User: Which surface of the target does this nanobody cover? The target is the UPF0102 protein FRC0190_01549 from Corynebacterium.

Target sequence: MAARHNHYLAVLGEDFVAQQYANEGYDITARNVAFSVGEIDIIATSPQGEVVFIEVKTRSSSLMDAAEAVTPTKMRKIHRAASIWLQGKPFADIRFDVVAVHVDEYGELDMTRYQGVEYGAC

Starting nanobody: QVKLQESGGGLVQPGGSLRLSCASSVPISKIFGMGWYRQAPGKQRELVAGIIKPRNTVYADSVKGRFTISRDDAKNTVFLQMNSLTTEDTAVYYCNAHVIDDDEDEEYWGQGTQVTVSS

Here is the predicted structure of the unmutated complex.
């Protein structure tokens, strides 16, 4: 029944990451964009005009997963969703980021950002 | 082991208000996150509102501005104040808690309380 996925934690982590990017001057263009082929947690535009597709992984453990939490299959789905989202939009440089969010036992958040991650072969 | 007991459900007319309570068998100051889900007939269970210590709150878009989640550590209870209710809010509301123990996120559920919004 209850998914092992903590929905409060996921929403909290996504809100946190969006705020951190906004604080750095990014425009938060869209959130929770879903298509049949995949989904994207956050889409942001950098101060330099780069469109950034952000995957957020939030965990309650004291150990932070490296980018290993995002599998090649998940990255392919993100790229497919990004391709659909970009249809009909002005040309822009793009980037894919993965952000690991850790929430400790006291509810305090920190994040590790992996900017410009490569995806596996399709 | 965490036990959760909901109360405050019932029948209410559209536009009315209800306040749900969820009492915990353990101090909620030690619980990472608590909140409410709901499930209407024929629909998937959906998140309504959550509170993650110290005071982080999350809400479903459909209830923002109408529902407020709060906690009272002294009473060991989380509340959901539901205002401006509509028939779309009719559902069984479940209290939910997440306890983090040695890097394990343990999830607990209450038995649910029926909320019916009908004229």
């Amino acid at each position: 029944m209850a998914a092992r996925h903590n929905h409060y934690l996921a929403v909290l982590g996504e809100d946190f990451v969006a705020q951190q990017y906004a604080n750095e001057g990014y425009d938060i263009t869209a959130r929770n964009v879903a298509f049949s082929v995949g989904e994207i947690d956050i889409i942001a535009t950098s101060p330099q005009g780069e469109v950034v597709f952000i995957e957020v992984k939030t965990r309650s453990s004291s150990l932070m997963d490296a980018a290993e939490a995002v599998t090649p299959t998940k990255m392919r789905k993100i790229h497919r969703a990004a391709s659909i989202w970009l249809q009909g939009k002005p040309f822009a440089d793009i980037r894919f980021d993965v952000v690991a969010v850790h929430v400790d036992e006291y509810g305090e958040l920190d994040m590790t950002r992996y900017q410009g991650v490569e995806y596996g072969a399709c | 082991q965490v036990k959760l007991q909901e109360s405050g459900g019932g029948l209410v007319q559209p536009g009315g208000s209800l306040r749900l309570s969820c009492a915990s068998s353990v101090p909620i100051s030690k619980i990472f996150g608590m909140g409410w889900y709901r499930q209407a007939p024929g629909k998937q269970r959906e998140l309504v509102a959550g509170i993650i210590k110290p005071r982080n709150t999350v809400y479903a878009d459909s209830v923002k501005g109408r529902f407020t989640i709060s906690r009272d550590d002294a009473k060991n209870t989380v509340f959901l104040q539901m205002n401006s209710l509509t028939t779309e809010d009719t559902a069984v509301y479940y209290c939910n808690a997440h306890v983090i123990d040695d890097d394990e996120d343990e999830e607990y559920w209450g038995q649910g309380t029926q909320v019916t919004v009908s004229s």

Model: It covers an N-terminal helix bearing the target's His7, Tyr8, Leu9, Val11 and Leu12, using all three CDRs and some framework. Numbering is sequential along each chain, not an antibody scheme. Every structure and outcome here is computed, not measured in an assay.

User: Would Asn56Leu in the binder be a gain or a loss for binding?

Model: A predicted loss. Asn56, in CDR2, rests against the target's Leu12. Leucine might seem a natural partner for that hydrophobic side chain, but the mutant has no reliable pose, so its contacts cannot tell us why it fares worse.

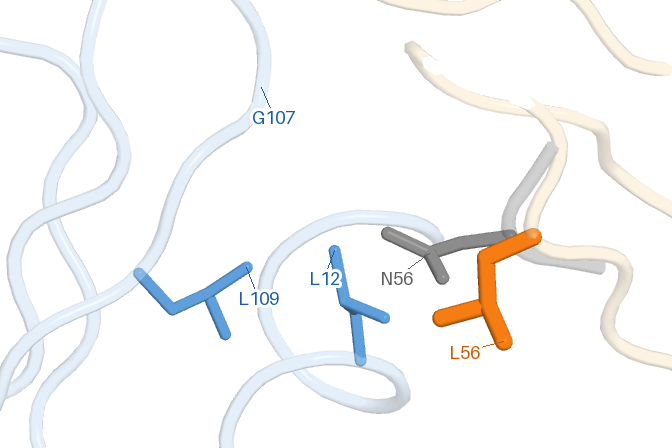
Asn56Leu, overlaid on the earlier pose near target Leu12, Gly107 and Leu109, with the old side chain gray, the new one orange and target residues blue. Throughout, dashed lines are the polar contacts of just the one model drawn; the text counts only contacts that most of the models share.

User: Is Ile31Phe + Pro54Ser harmful or helpful to the complex?

Model: Harmful, as modelled. Ile31 in CDR1 has no lasting target contact, and Pro54 in CDR2 only grazes the target's Tyr106 and Gly107. The mutant cannot be placed with confidence, and neither substitution can be blamed separately.

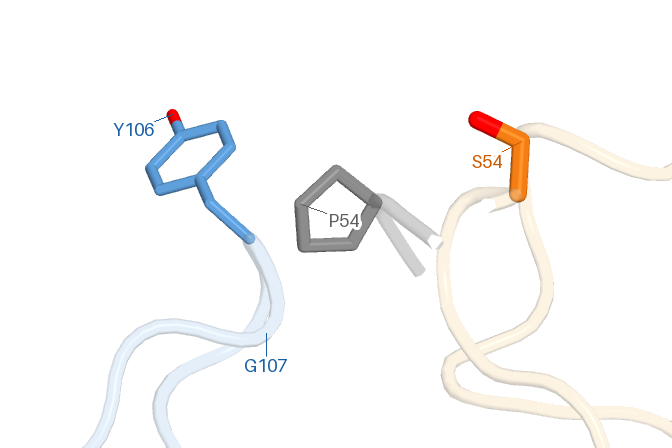
Pro54Ser, overlaid on the earlier pose beside target Tyr106 and Gly107.

User: What is your best estimate of whether Val58Ala strengthens, weakens or preserves binding?

Model: Weakens, by this estimate. Val58 in CDR2 sits against the target's Tyr8, Val11 and Leu12. Alanine offers that patch less hydrophobic surface, which may matter in this starting arrangement, though the mutant's pose is too uncertain to confirm it.

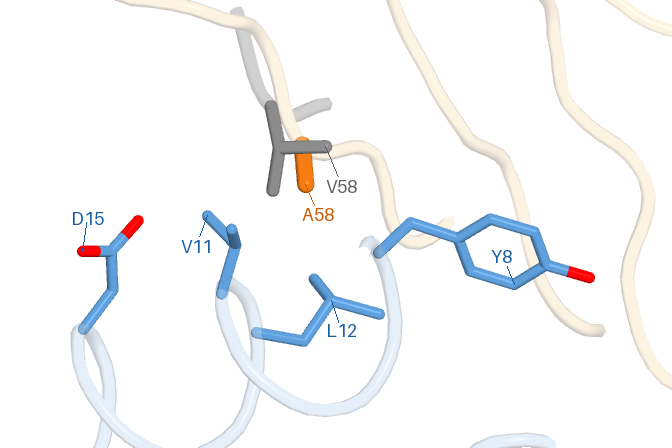
Val58Ala with target Tyr8, Val11 and Leu12.

User: Would Phe32Leu + Pro54Ser + Val58Ala be a gain or a loss?

Model: A predicted gain, making this the running best. The binder shifts. In CDR1, Phe32 lay on the target's Leu9, whereas Leu32 meets the target's Val103. Ser54 hydrogen-bonds to the backbone of target Gly107, which proline's side chain cannot do, and Ala58 keeps valine's three partners.

Binder Ile52 also reaches Gly107, Lys53 bonds to the backbone of target Glu105, and Gly33 replaces Gly35 as the backbone partner of target Tyr8. Binder Asn56 and Asn96 stop packing on Leu12 and Tyr8, respectively. Since Pro54Ser and Val58Ala each appeared in a poorer mutant, their value seems to depend on context, and no single substitution earns the credit.

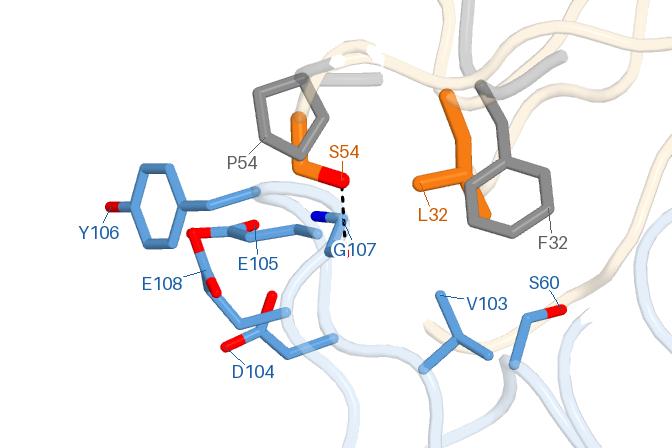
Phe32Leu and Pro54Ser with target Val103, Glu105, Tyr106 and Gly107.

User: Is Ser54Glu + Ala58Phe + Ile100Thr harmful or helpful?

Model: Very harmful in the prediction, with no dependable pose. Ser54's bond to target Gly107, Ala58's fit against the helix and the contact of CDR3's Ile100 with target Ser60 are all at stake. Glutamate's charge or phenylalanine's bulk could be responsible, but the effects cannot be separated.

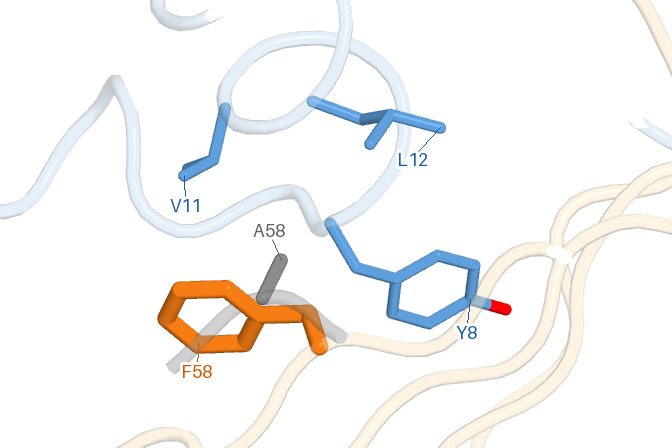
Ala58Phe with target Tyr8, Val11 and Leu12.

User: Does Leu32Ile + Ala97Ser + Ile100Val strengthen, weaken or preserve binding?

Model: Weakens, by this estimate. Position 32 moves from the target's Val103 to its Glu105, a less natural partner for a hydrocarbon. In CDR3, Ser97 loses alanine's faint touch on target Tyr8, and the shorter Val100 hardly reaches Ser60. Binder Asn96 also loses its hydrogen bond to Tyr8, so these conservative changes together seem to loosen the fit.

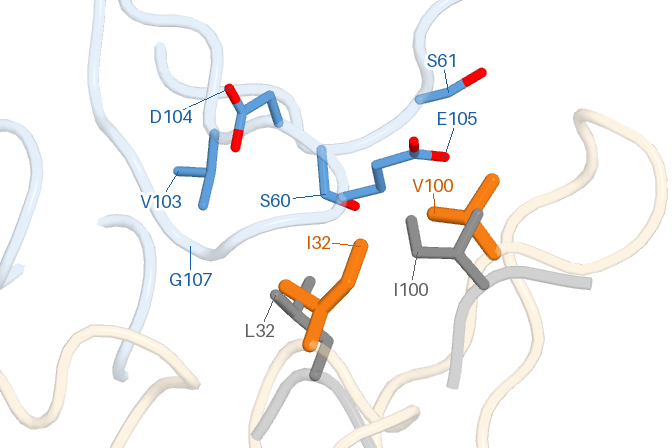
Leu32Ile and Ile100Val with target Ser60, Val103 and Glu105.

User: Would Arg55Asp + Thr57Ile be a gain or a loss?

Model: A computed gain, and both CDR2 substitutions join the running best. Position 55 has no stable target contact before or after, and position 57 only brushes target Leu12 either way. Binder Asn56, between them, regains its packing on Leu12. The pair may help by positioning the loop, but that is an inference.

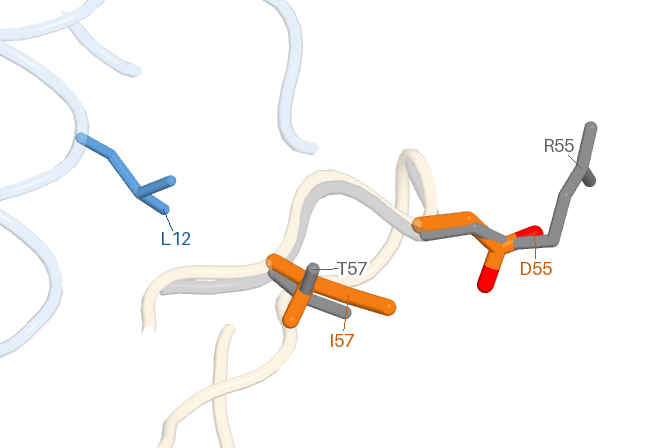
Thr57Ile and Arg55Asp with target Leu12.

User: Is Ala97Tyr + Asp103Val harmful or helpful?

Model: Harmful, as modelled. The binder's Asp103, in CDR3, hydrogen-bonds with target Ser61 and Ser62 and lies against Leu63. Valine keeps none of this, and Tyr97 loses alanine's light contact with Tyr8. Binder Leu47 picks up target His7, but His98 leaves His7 and Leu9, and Asn96 loses its Tyr8 bond. Removing a polar partner of the serines is one plausible cause.

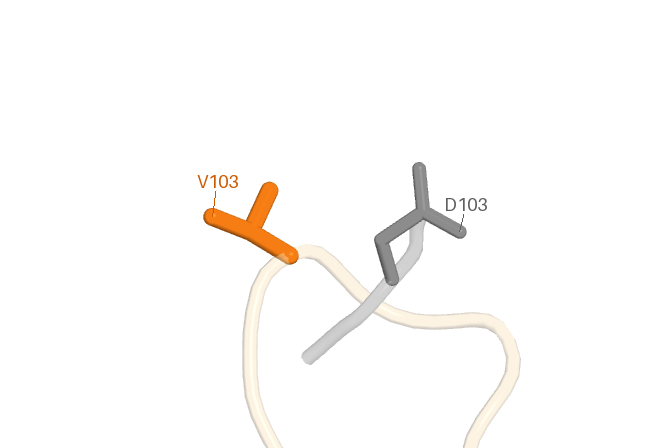
Asp103Val, with the earlier binder overlaid on the new pose and no target residue near enough to draw.

User: What is your estimate for Lys53Phe: stronger, weaker or unchanged binding?

Model: Much weaker, by this estimate. Lys53 hydrogen-bonds to the backbone of target Glu105 and lies along target Tyr106. Phenylalanine's side chain cannot donate a hydrogen bond and has no positive charge to complement this acidic loop. That may explain why no convincing pose emerges.

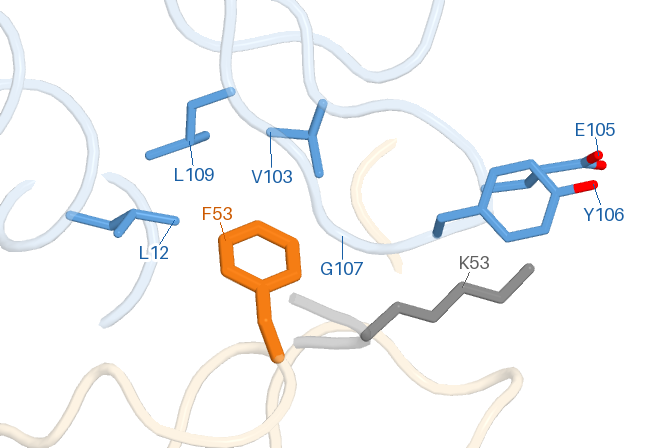
Lys53Phe with target Glu105, Tyr106 and Gly107.

User: Would Ile57Leu be a gain or a loss?

Model: A predicted loss. Both isomers merely skim the target's Leu12, while in CDR3 the binder's Asp103 loses its hydrogen bond to target Ser62. Isoleucine's branching near the backbone may suit CDR2 better, but the local contacts do not explain the result.

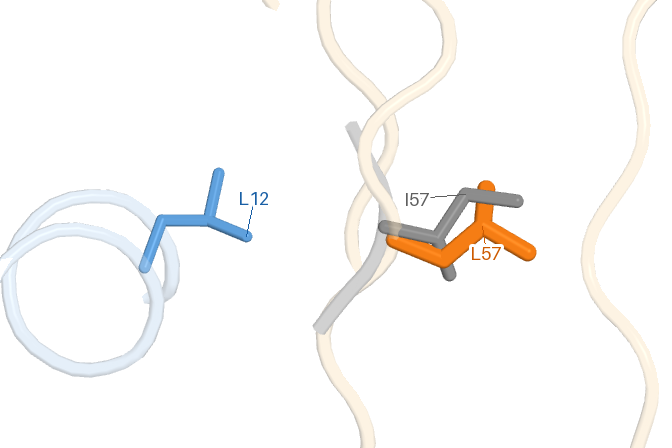
Ile57Leu with target Leu12.

User: Is Lys53Asp + Tyr59Val + Asp103Asn harmful or helpful?

Model: Strongly harmful in the model, which finds no trustworthy pose. Aspartate at 53 reverses the charge beside the target's acidic Glu105 loop, and asparagine at binder position 103 removes the charge beside target Ser61 and Ser62. Tyr59 has no regular target contact. Position 53 is a reasonable suspect, given Lys53Phe, but is not isolated here.

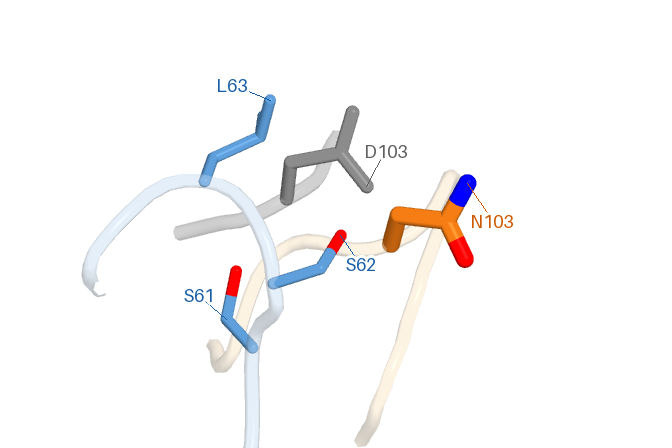
Asp103Asn with target Ser61, Ser62 and Leu63.

User: Does Glu106Tyr in the binder strengthen, weaken or preserve binding?

Model: Strengthens, by this estimate, and it enters the running best. Neither side chain at this CDR3 position holds a contact with the target, but the neighboring binder Asp105 now packs against target Ser61. Removing one charge from a very acidic stretch may help CDR3 settle, so the benefit looks indirect.

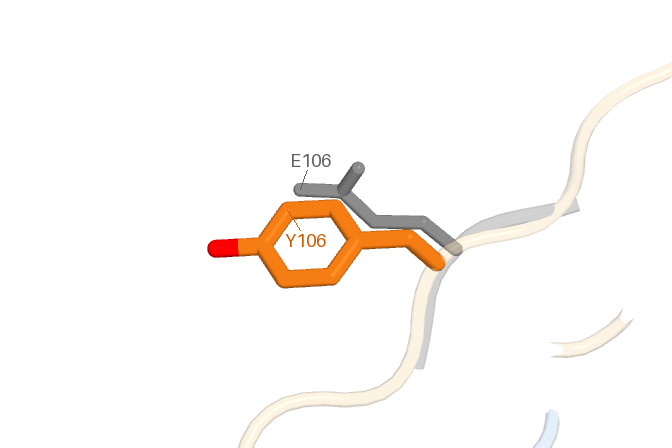
Glu106Tyr in the binder, with no target residue near enough to draw.

User: Would Leu32Ile + Ala97Leu + Glu104Tyr be a gain or a loss?

Model: A large predicted loss. Ile32 keeps target Val103 and adds Glu105, the binder's new Tyr104 reaches target Leu63 where glutamate had no steady partner, and binder Met34 gains a backbone bond to Tyr8. Only the faint touch of position 97 on Tyr8 disappears. The contacts do not account for the drop, and more of them need not mean a better complex.

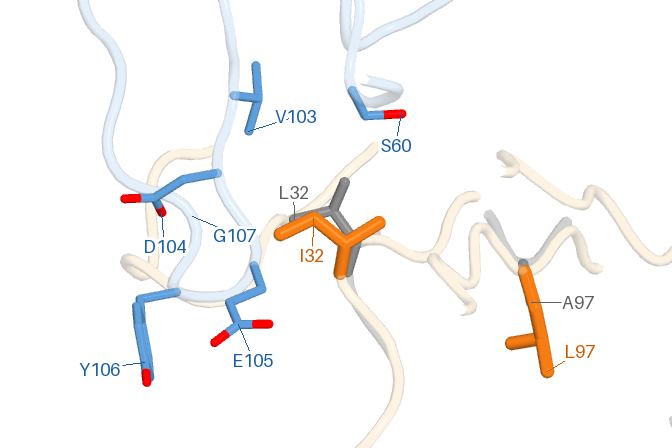
Leu32Ile and Ala97Leu with target Ser60, Val103 and Glu105.

User: Is Glu107Trp in the binder harmful or helpful?

Model: Harmful, as computed. The glutamate, in CDR3, has no persistent target contact, and tryptophan only just reaches target Tyr8. Meanwhile binder Asp105 stops packing on target Ser61, perhaps because the bulky ring disturbs the loop. Trading an acid for an aromatic does not help everywhere in CDR3.

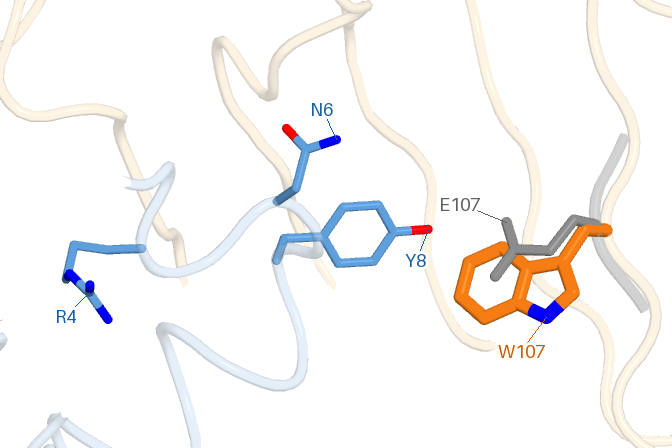
Glu107Trp with target Arg4, Asn6 and Tyr8.

User: What is your estimate for Ser54Ile + Ile100Asp?

Model: Binding weakens sharply, by this estimate, and the pose becomes unreliable. Isoleucine removes the hydroxyl of Ser54 beside target Gly107, while aspartate puts a charge where Ile100 rested on target Ser60. Either change could be responsible.

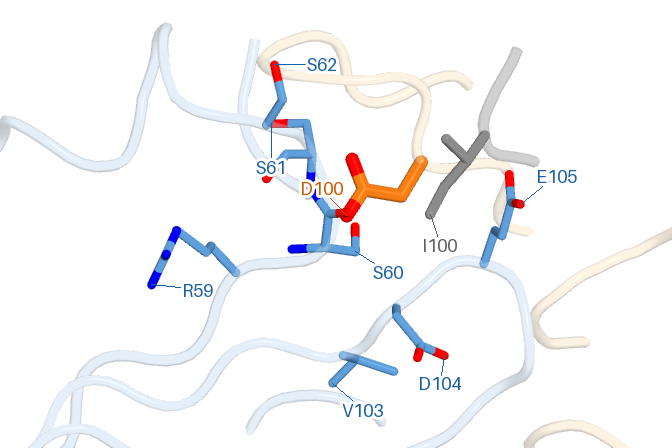
Ile100Asp, overlaid on the earlier pose near target Arg59, Ser60 and Ser61.

User: Would Gly33Ile + Ser54Lys be a gain or a loss?

Model: A large predicted loss, with no well-defined pose. The backbone of Gly33 in CDR1 bonds to target Tyr8, and a branched side chain could obstruct that approach. Lysine is also far longer than the serine that fits against target Gly107. Crowding is plausible at either site.

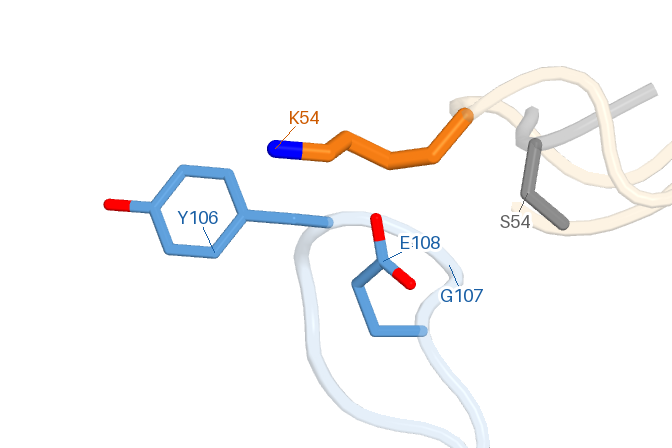
Ser54Lys with target Tyr106, Gly107 and Glu108.

User: Which design is best overall?

Model: The one carrying Phe32Leu + Pro54Ser + Arg55Asp + Thr57Ile + Val58Ala + Glu106Tyr. It is predicted to bind far better than the start, although its modelled interface is only moderately confident.

Final nanobody: QVKLQESGGGLVQPGGSLRLSCASSVPISKILGMGWYRQAPGKQRELVAGIIKSDNIAYADSVKGRFTISRDDAKNTVFLQMNSLTTEDTAVYYCNAHVIDDDEDYEYWGQGTQVTVSS

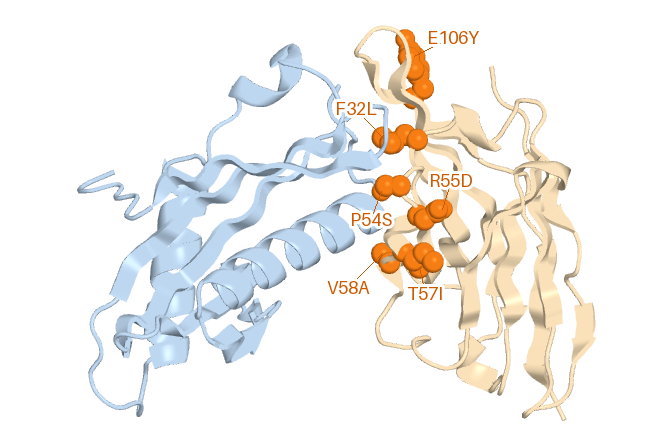
The final complex, with the target pale blue, the binder pale orange and side chains that differ from the start as orange spheres.

User: What does this target want from a binder?

Model: The predictions favor holding three areas. On the helix, target Tyr8 is central, hydrogen-bonding with binder Asn96 and the Gly33 backbone while Tyr37, Leu47, Ile52 and Ala58 pack around it. Binder Asn56 covers Leu12, and His98 covers Leu9. Alanine serves at 58, but only alongside the changes at 32 and 54.

Along the target's Val103 to Gly107, they favor leucine at binder position 32, lysine at 53 and a small serine at 54, the last two bonding to the target's backbone. At target Ser60 to Ser62, they favor hydrogen-bonding partners in binder His98, Asp103 and Asp105, with Ile100 packed alongside. Binder Asp55 with Ile57, and binder Tyr106, appear to help indirectly.

The clearest things to avoid, each tried alone, are phenylalanine at binder position 53, leucine at 56 or 57, and tryptophan at 107. Larger side chains at 33, 54, 58 and 97, and replacements for Ile100 or Asp103, also accompany predicted losses, but only in combinations, so those warnings are less certain.